The target was a DUF11 domain-containing protein from Moraxella lincolnii.

Target sequence: MPLNAQTQLVRGNVIEYHVYLTNTNNDRIRTMKANITISNGVQLLGAVSPEATMGSVDGQNFYPMPLRTQVGGQIQPILLGQYKALQWQIEDVGLNQTANVSYRVVVE

Starting minibinder sequence: QQVHIKHSFALSFGNGKPRYFDIDPNQDWTDEKIEEAVDKVLKEAKKHYPKKDYKRLKKILKDILKEIIS

A model of the two together, with the target as the first chain:
């Protein structure tokens, strides 16, 4: 099912966001964290790369991805538009190597 | 732990040609510099969004940049 294709305005109002994190230490970094907040006025659209480790619907409480909820006794994934934050744990970033996380949002 | 962080935004209207602008959060950002940076990006990318969206996109990009540098 296409993501909110009801109005077709979604295609004209997409922001793709990238964060580049370069290890400038004298040694490898075993675990590097990247935290991203989904700003007001946009909604997570997808293209999350790499897969995020943790997510949040309130920006405060984080749970392992994919976030799920129970509706009528059935567990189902939370809608992408409900996310308010994403977190990545990136392992084994070598000397002078750069990690990249990215995602797309739609402007409301 | 020493990590250099660079942020890039890409504004895309589904044509697959994103326009990137780089944000170094360690620069000395004033409100005026924020405004200028966002205006420059939106002007360079004007072919990639409807003109009616300019004010809304500007507000959103300014809010994102302020959050990054805070």
């Amino acid at each position: 099912m296409p993501l909110n294709a009801q109005t077709q305005l979604v295609r004209g109002n997409v922001i793709e966001y990238h964060v580049y994190l370069t290890n400038t230490n004298n040694d490898r970094i075993r675990t590097m964290k990247a935290n991203i907040t989904i700003s007001n006025g946009v909604q997570l659209l997808g293209a999350v790369s790499p897969e995020a480790t943790m997510g949040s619907v309130d920006g405060q409480n984080f749970y392992p991805m994919p976030l799920r909820t129970q509706v009528g006794g059935q567990i189902q994934p939370i809608l992408l538009g409900q996310y308010k934050a994403l977190q990545w744990q990136i392992e084994d970033v070598g000397l002078n190597q750069t990690a990249n996380v990215s995602y797309r949002v739609v402007v409301e | 732990q020493q990590v250099h962080i660079k942020h890039s935004f890409a504004l895309s209207f589904g044509n697959g040609k994103p326009r990137y602008f780089d944000i170094d959060p360690n620069q000395d950002w004033t409100d005026e510099k924020i405004e200028e940076a966002v205006d420059k990006v939106l002007k360079e990318a004007k072919k990639h969004y409807p003109k009616k969206d300019y004010k809304r996109l500007k507000k959103i990009l300014k809010d994102i940049l302020k959050e990054i540098i805070s």

All structures and binding effects described here were predicted by computation, not measured in a laboratory.

## Mutant 1: positions 1, 9 and 56

Changing the binder's Q to L at position 1, F to I at position 9 and R to F at position 56 was predicted to be harmless but no improvement, so the starting design remained the parent. L1 still lay against target I29, while I9, in the binder's first strand, kept target Y17 but lost I15. In the second helix, F56 traded a hydrogen bond to the target's E108 backbone for packing against G41 and V107. Gains and losses may have cancelled.

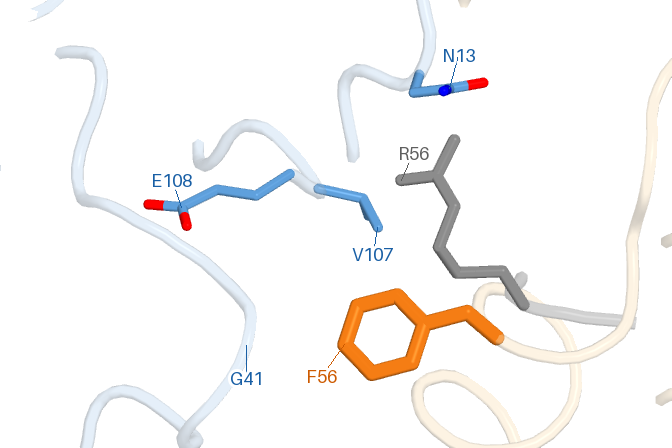
R to F at position 56, with the old side chain gray, the new one orange, and target residues including G41, V107 and E108 blue. These views use one predicted model apiece and draw its polar contacts as dashes; the description keeps to bonds found in a majority of the models.

## Mutant 2: position 56

R to N at position 56 was predicted to be neutral. Asparagine kept the hydrogen bond to the target's E108 backbone, suggesting that arginine's charge and length were dispensable.

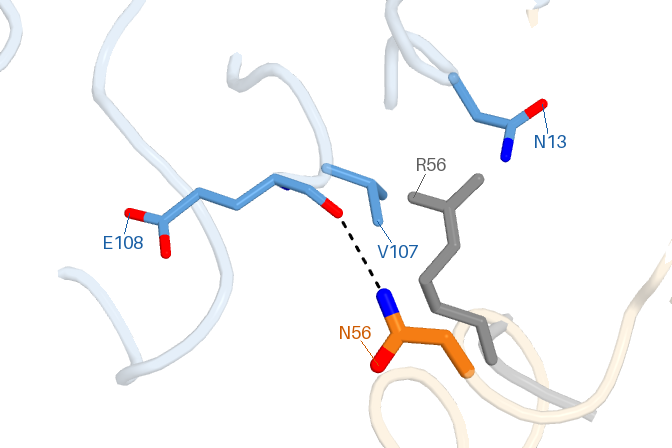
R to N at position 56, with target V107 and E108.

## Mutant 3: position 67

The prediction for E to V at position 67 was also neutral. This second-helix glutamate had hydrogen-bonded to and rested against target T37, whereas valine only grazed T37 and S39. The bond apparently contributed little.

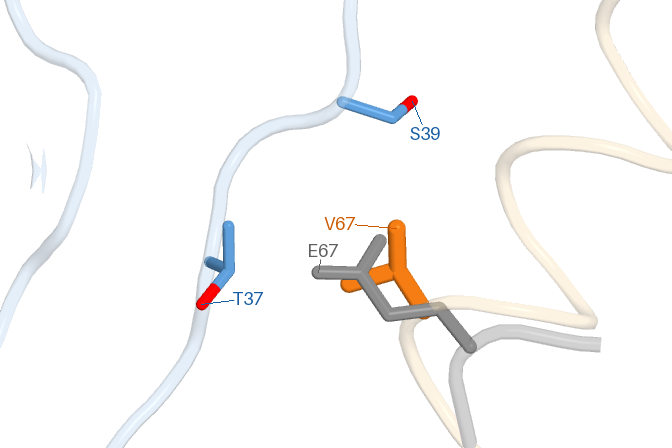
E to V at position 67, with target T37 and S39.

## Mutant 4: positions 1, 5 and 13

Together, Q to H at position 1, I to V at position 5 and F to L at position 13 were predicted to be harmless. H1 lost the packing against target I29, the shorter V5 loosened its contact with target L21, and loop residue 13 shifted from target G12 to N13.

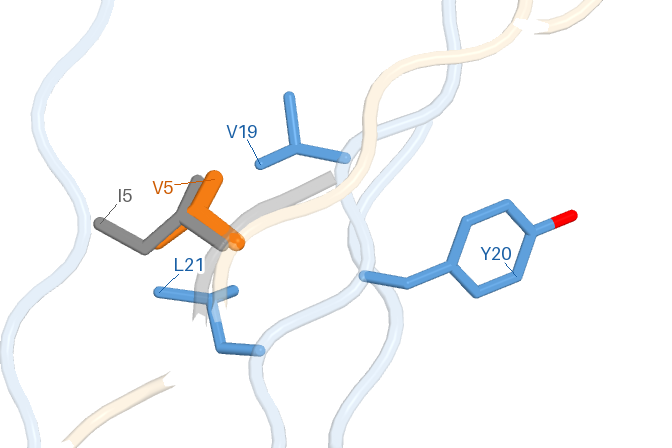
I to V at position 5, with target V19, Y20 and L21.

## Mutant 5: positions 9, 48 and 67

Combining F to R at position 9, H to F at position 48 and E to W at position 67 was predicted to be harmful. The binder could not be placed reliably, so its new contacts were unknown. A charge would plausibly suit target I15 and Y17 poorly, and tryptophan might crowd target T37. Binder H48 had made no lasting target contact, but no mutation could be singled out.

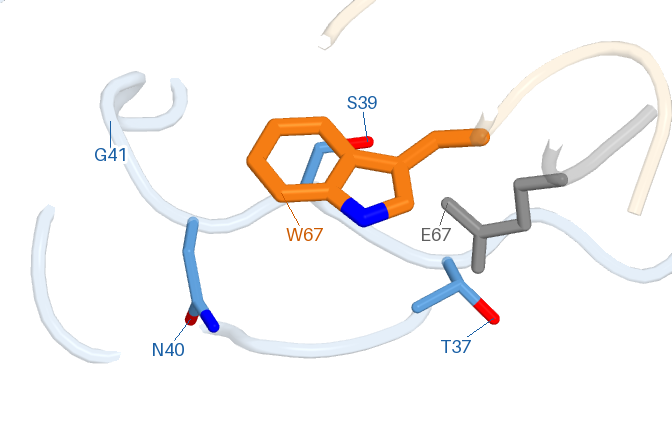
E to W at position 67, overlaid on the parent's pose, with target T37 and S39.

## Mutant 6: position 20

Y to Q at position 20 left predicted binding about the same. This tyrosine, in the binder's second strand, had only brushed target E16 and H18, so little seemed lost when glutamine made no lasting contact.

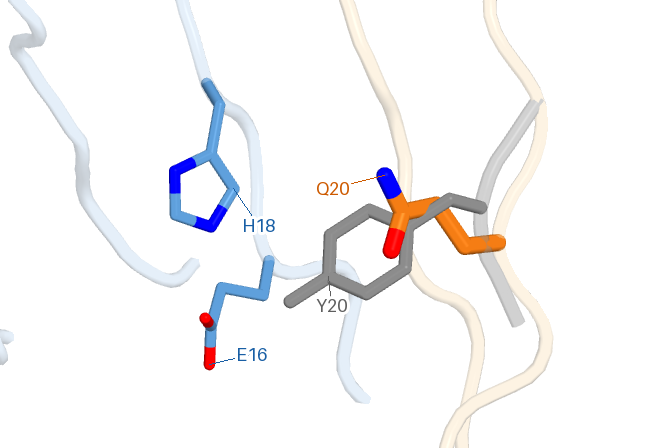
Y to Q at binder position 20, with target E16 and H18.

## Mutant 7: position 9

F to L at position 9 was predicted to be helpful, and this mutant replaced the starting design as parent. Leucine packed against both target I15 and Y17, as phenylalanine had and isoleucine had not. Its shape may have fitted that hydrophobic surface more comfortably. Elsewhere, binder E67 moved from target T37 to S39.

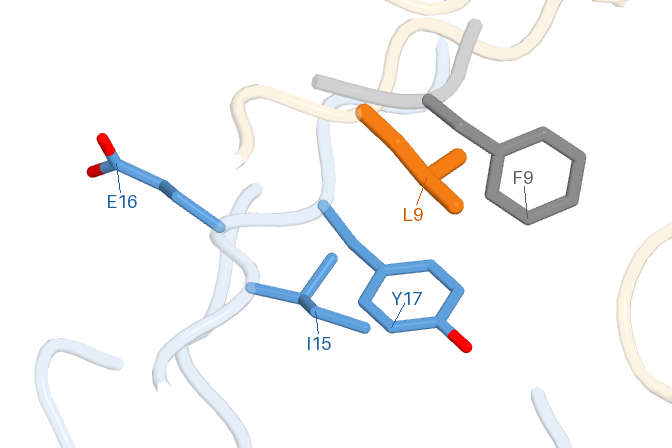
F to L at position 9, with target I15 and Y17.

## Mutant 8: position 67

E to Y at position 67 was predicted to be very harmful. The hydrogen bond and packing with target S39 gave way to packing against T37, and a new salt bridge from binder R56 to target E108 did not compensate. Since valine had been tolerated in the earlier parent, the ring's bulk may have mattered more than the lost bond.

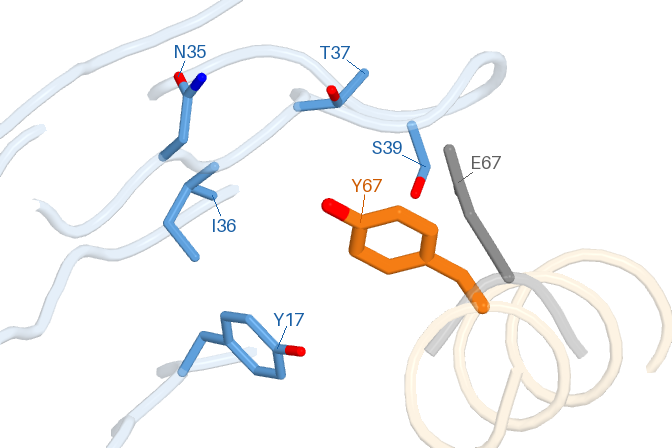
E to Y at position 67, with target Y17, T37 and S39.

## Mutant 9: position 56

A harmful effect was predicted for R to G at position 56. Glycine lost the hydrogen bond to target E108 and, unlike asparagine or phenylalanine, offered no contact of its own. Its flexibility may also have weakened the helix.

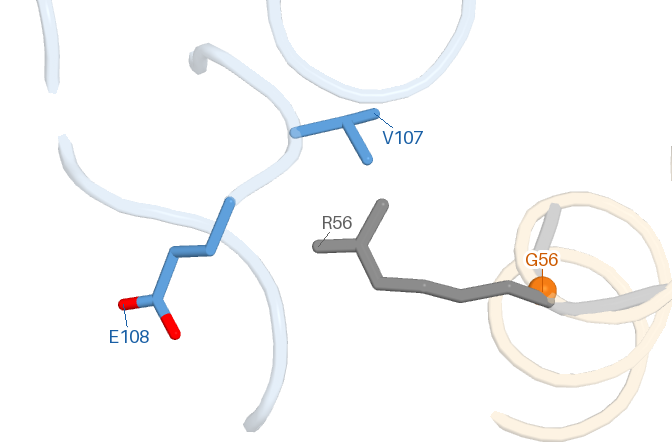
R to G at position 56, with target V107 and E108.

## Mutant 10: position 10

A to L at position 10 was predicted to be very helpful and joined L9 in the parent. Both residues made the same backbone hydrogen bond with target E16, so direct contacts did not explain the gain. However, binder F13 gained packing against target N13 and I15, and binder L57 against target V107. Leucine favors strands more than alanine does and may have settled this end of the interface.

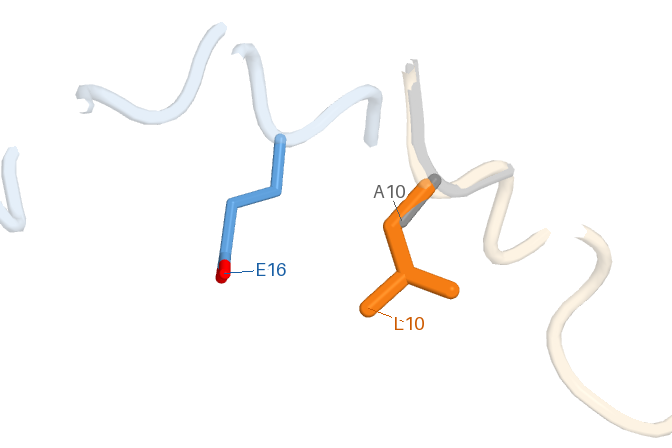
A to L at position 10, with target E16.

## Mutant 11: positions 2, 49 and 64

Q to K at position 2, Y to R at position 49 and I to F at position 64 were jointly predicted to be very harmful. K2 kept its backbone bonds to target T24 and N25, and F64 still met target Y17, but R49 lost tyrosine's hydrogen bond and packing with target N13. The recently gained contacts of binder F13 and L57 also vanished. Disruption around target N13 was a plausible cause, though no mutation was isolated.

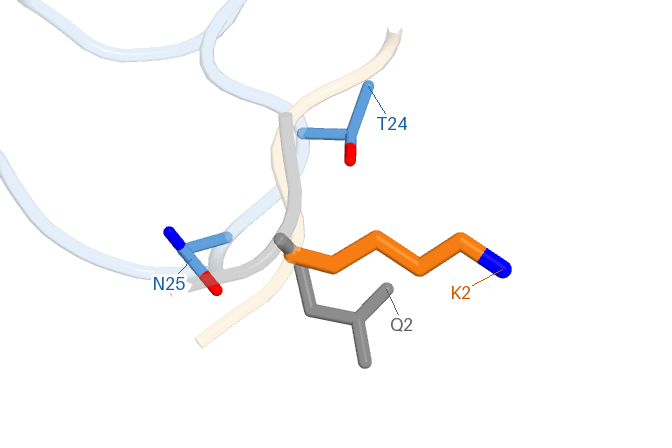
Q to K at position 2, with target T24 and N25.

## Mutant 12: positions 13, 53 and 63

The combination of F to L at position 13, D to E at position 53 and D to N at position 63 was predicted to be harmful. Phenylalanine had packed against target N13 and I15, but leucine scarcely reached N13. Leucine may have been tolerated in mutant 4 because those contacts had not yet formed. Positions 53 and 63 made no lasting target contact before or after, although indirect effects remained possible.

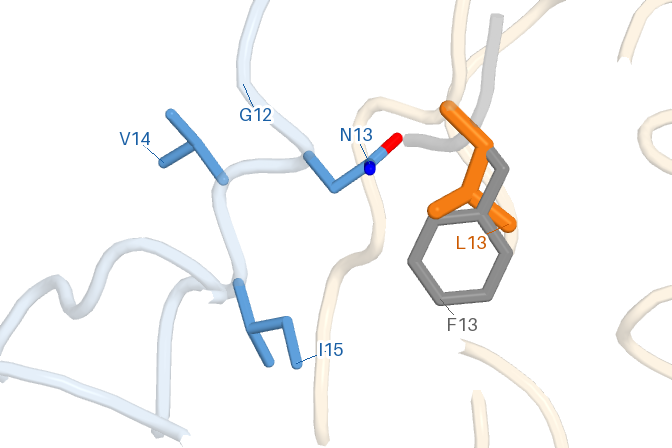
F to L at position 13, with target N13 and I15.

## Mutant 13: position 12

S to N at position 12 was predicted to be harmful. The residue's backbone hydrogen bond moved from target V14 to G12, and binder F13 lost target I15. The larger side chain may have distorted the end of the strand pairing.

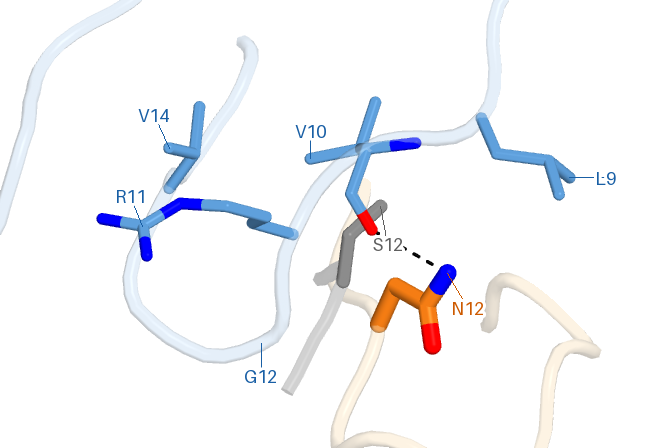
S to N at position 12, with target G12 and V14.

## Mutant 14: positions 1, 2 and 61

Q to S at position 1, Q to N at position 2 and L to F at position 61 were together predicted to be very harmful. S1 lost target I29, while N2 kept the backbone bonds to target T24 and N25. These contacts explained little, as losing I29 had been tolerated before. Residue 61 had no lasting target contact in either form, but a ring there might have disturbed the binder's own packing.

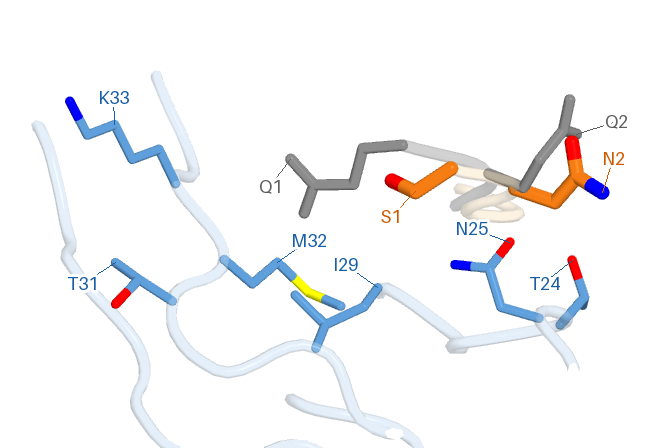
Q to S at position 1 and Q to N at position 2, with target T24, N25 and I29.

## Mutant 15: position 2

Alone, Q to N at position 2 was predicted to be harmless, and the parent was retained. Backbone bonds to target T24 and N25 persisted, as did packing against N25. This pointed toward position 1, position 61 or the combination as the source of the preceding loss.

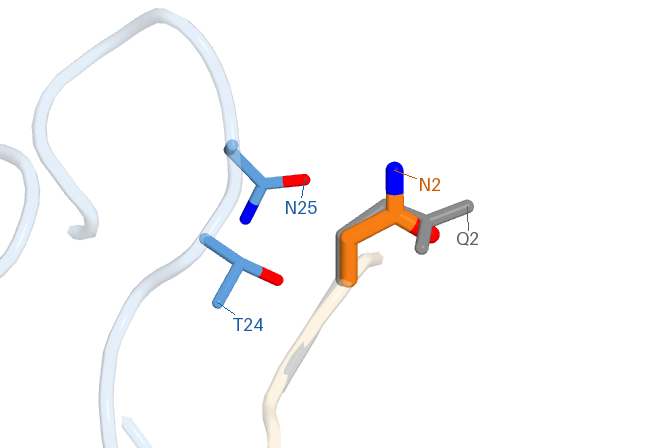
Q to N at position 2, with target T24 and N25.

## Mutant 16: positions 2, 7 and 15

Q to N at position 2, H to Y at position 7 and N to P at position 15 were predicted to be helpful together, and all entered the parent. N2 added packing against target T24, Y7 lay against target V19 as histidine had, and residue 15 still made no lasting target contact. Since N2 alone was neutral, tyrosine's preference for strands or proline's stiffening of the loop may have contributed, but neither was tested separately.

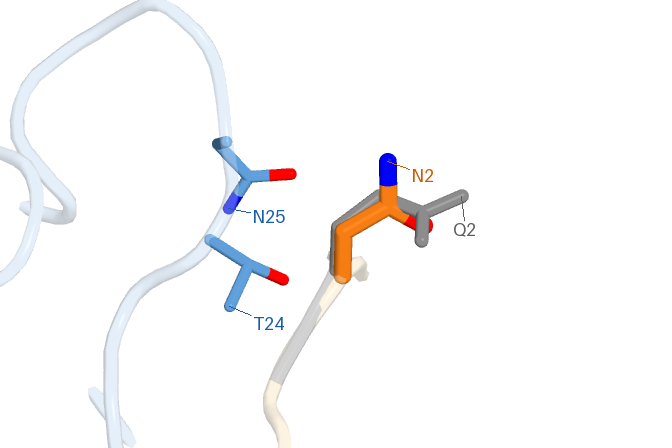
Q to N at position 2, beside target T24 and N25.

## Mutant 17: position 13

For F to Y at position 13, the predicted effect was harmful. Phenylalanine had nestled against target N13, I15 and V107; tyrosine held none of them, and binder L57 also lost target N13 and V107. The added hydroxyl probably fitted this largely nonpolar site poorly.

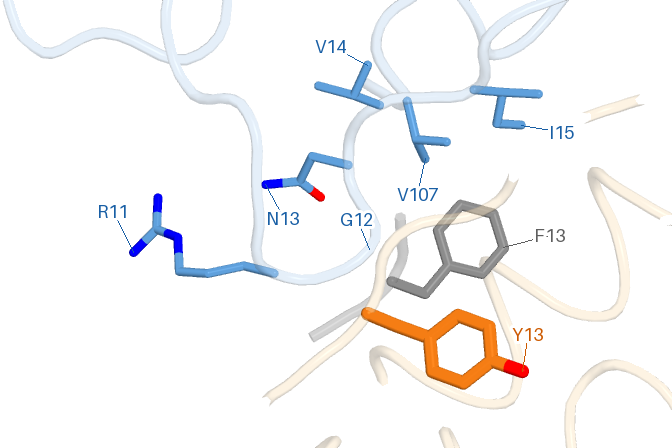
F to Y at position 13, with target N13, I15 and V107.

## Mutant 18: position 5

I to A at position 5 was predicted to be harmless but was not kept. Isoleucine had packed against target L21, which alanine only skimmed. As with valine earlier, that contact appeared dispensable.

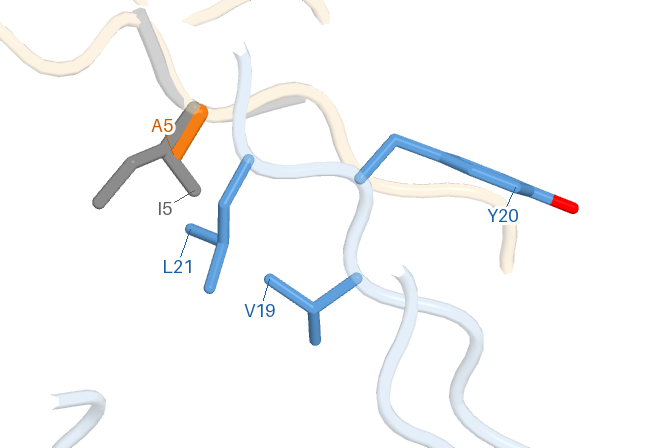
I to A at position 5, with target Y20 and L21.

## The best design and its lessons

Mutant 16 was best overall and was predicted to bind far better than the start, with a confidently modelled interface. It carried Q to N at position 2, H to Y at position 7, F to L at position 9, A to L at position 10 and N to P at position 15.

Final sequence: QNVHIKYSLLLSFGPGKPRYFDIDPNQDWTDEKIEEAVDKVLKEAKKHYPKKDYKRLKKILKDILKEIIS

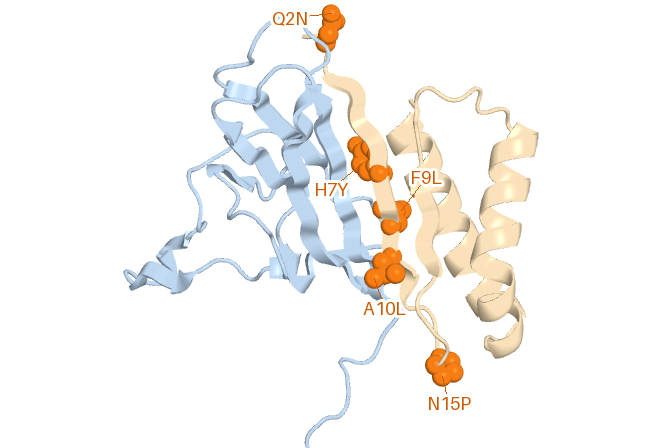
The final complex, with the target pale blue, the binder pale orange and side chains that differ from the start as orange spheres.

The predictions favored a binder that paired along the target's strand, with backbone bonds from binder positions 2, 4, 6, 8, 10 and 12 to target T24, T22, Y20, H18, E16 and V14. Leucine was preferred at position 10 and serine at 12. Between these, hydrophobic side chains covered the target: V3 on L21 and M32, Y7 on V19, L9 on I15 and Y17, and L11 on I15. Position 5 tolerated smaller residues.

Around target N13, I15 and V107, the models favored binder F13, supported by L57 and the hydrogen-bonding Y49, with a side chain at position 56 able to reach the target. They disfavored tyrosine at 13 or 67, asparagine at 12 and glycine at 56. Arginine at 9 or 49 and phenylalanine at 61 were also suspect, though tested only in combinations.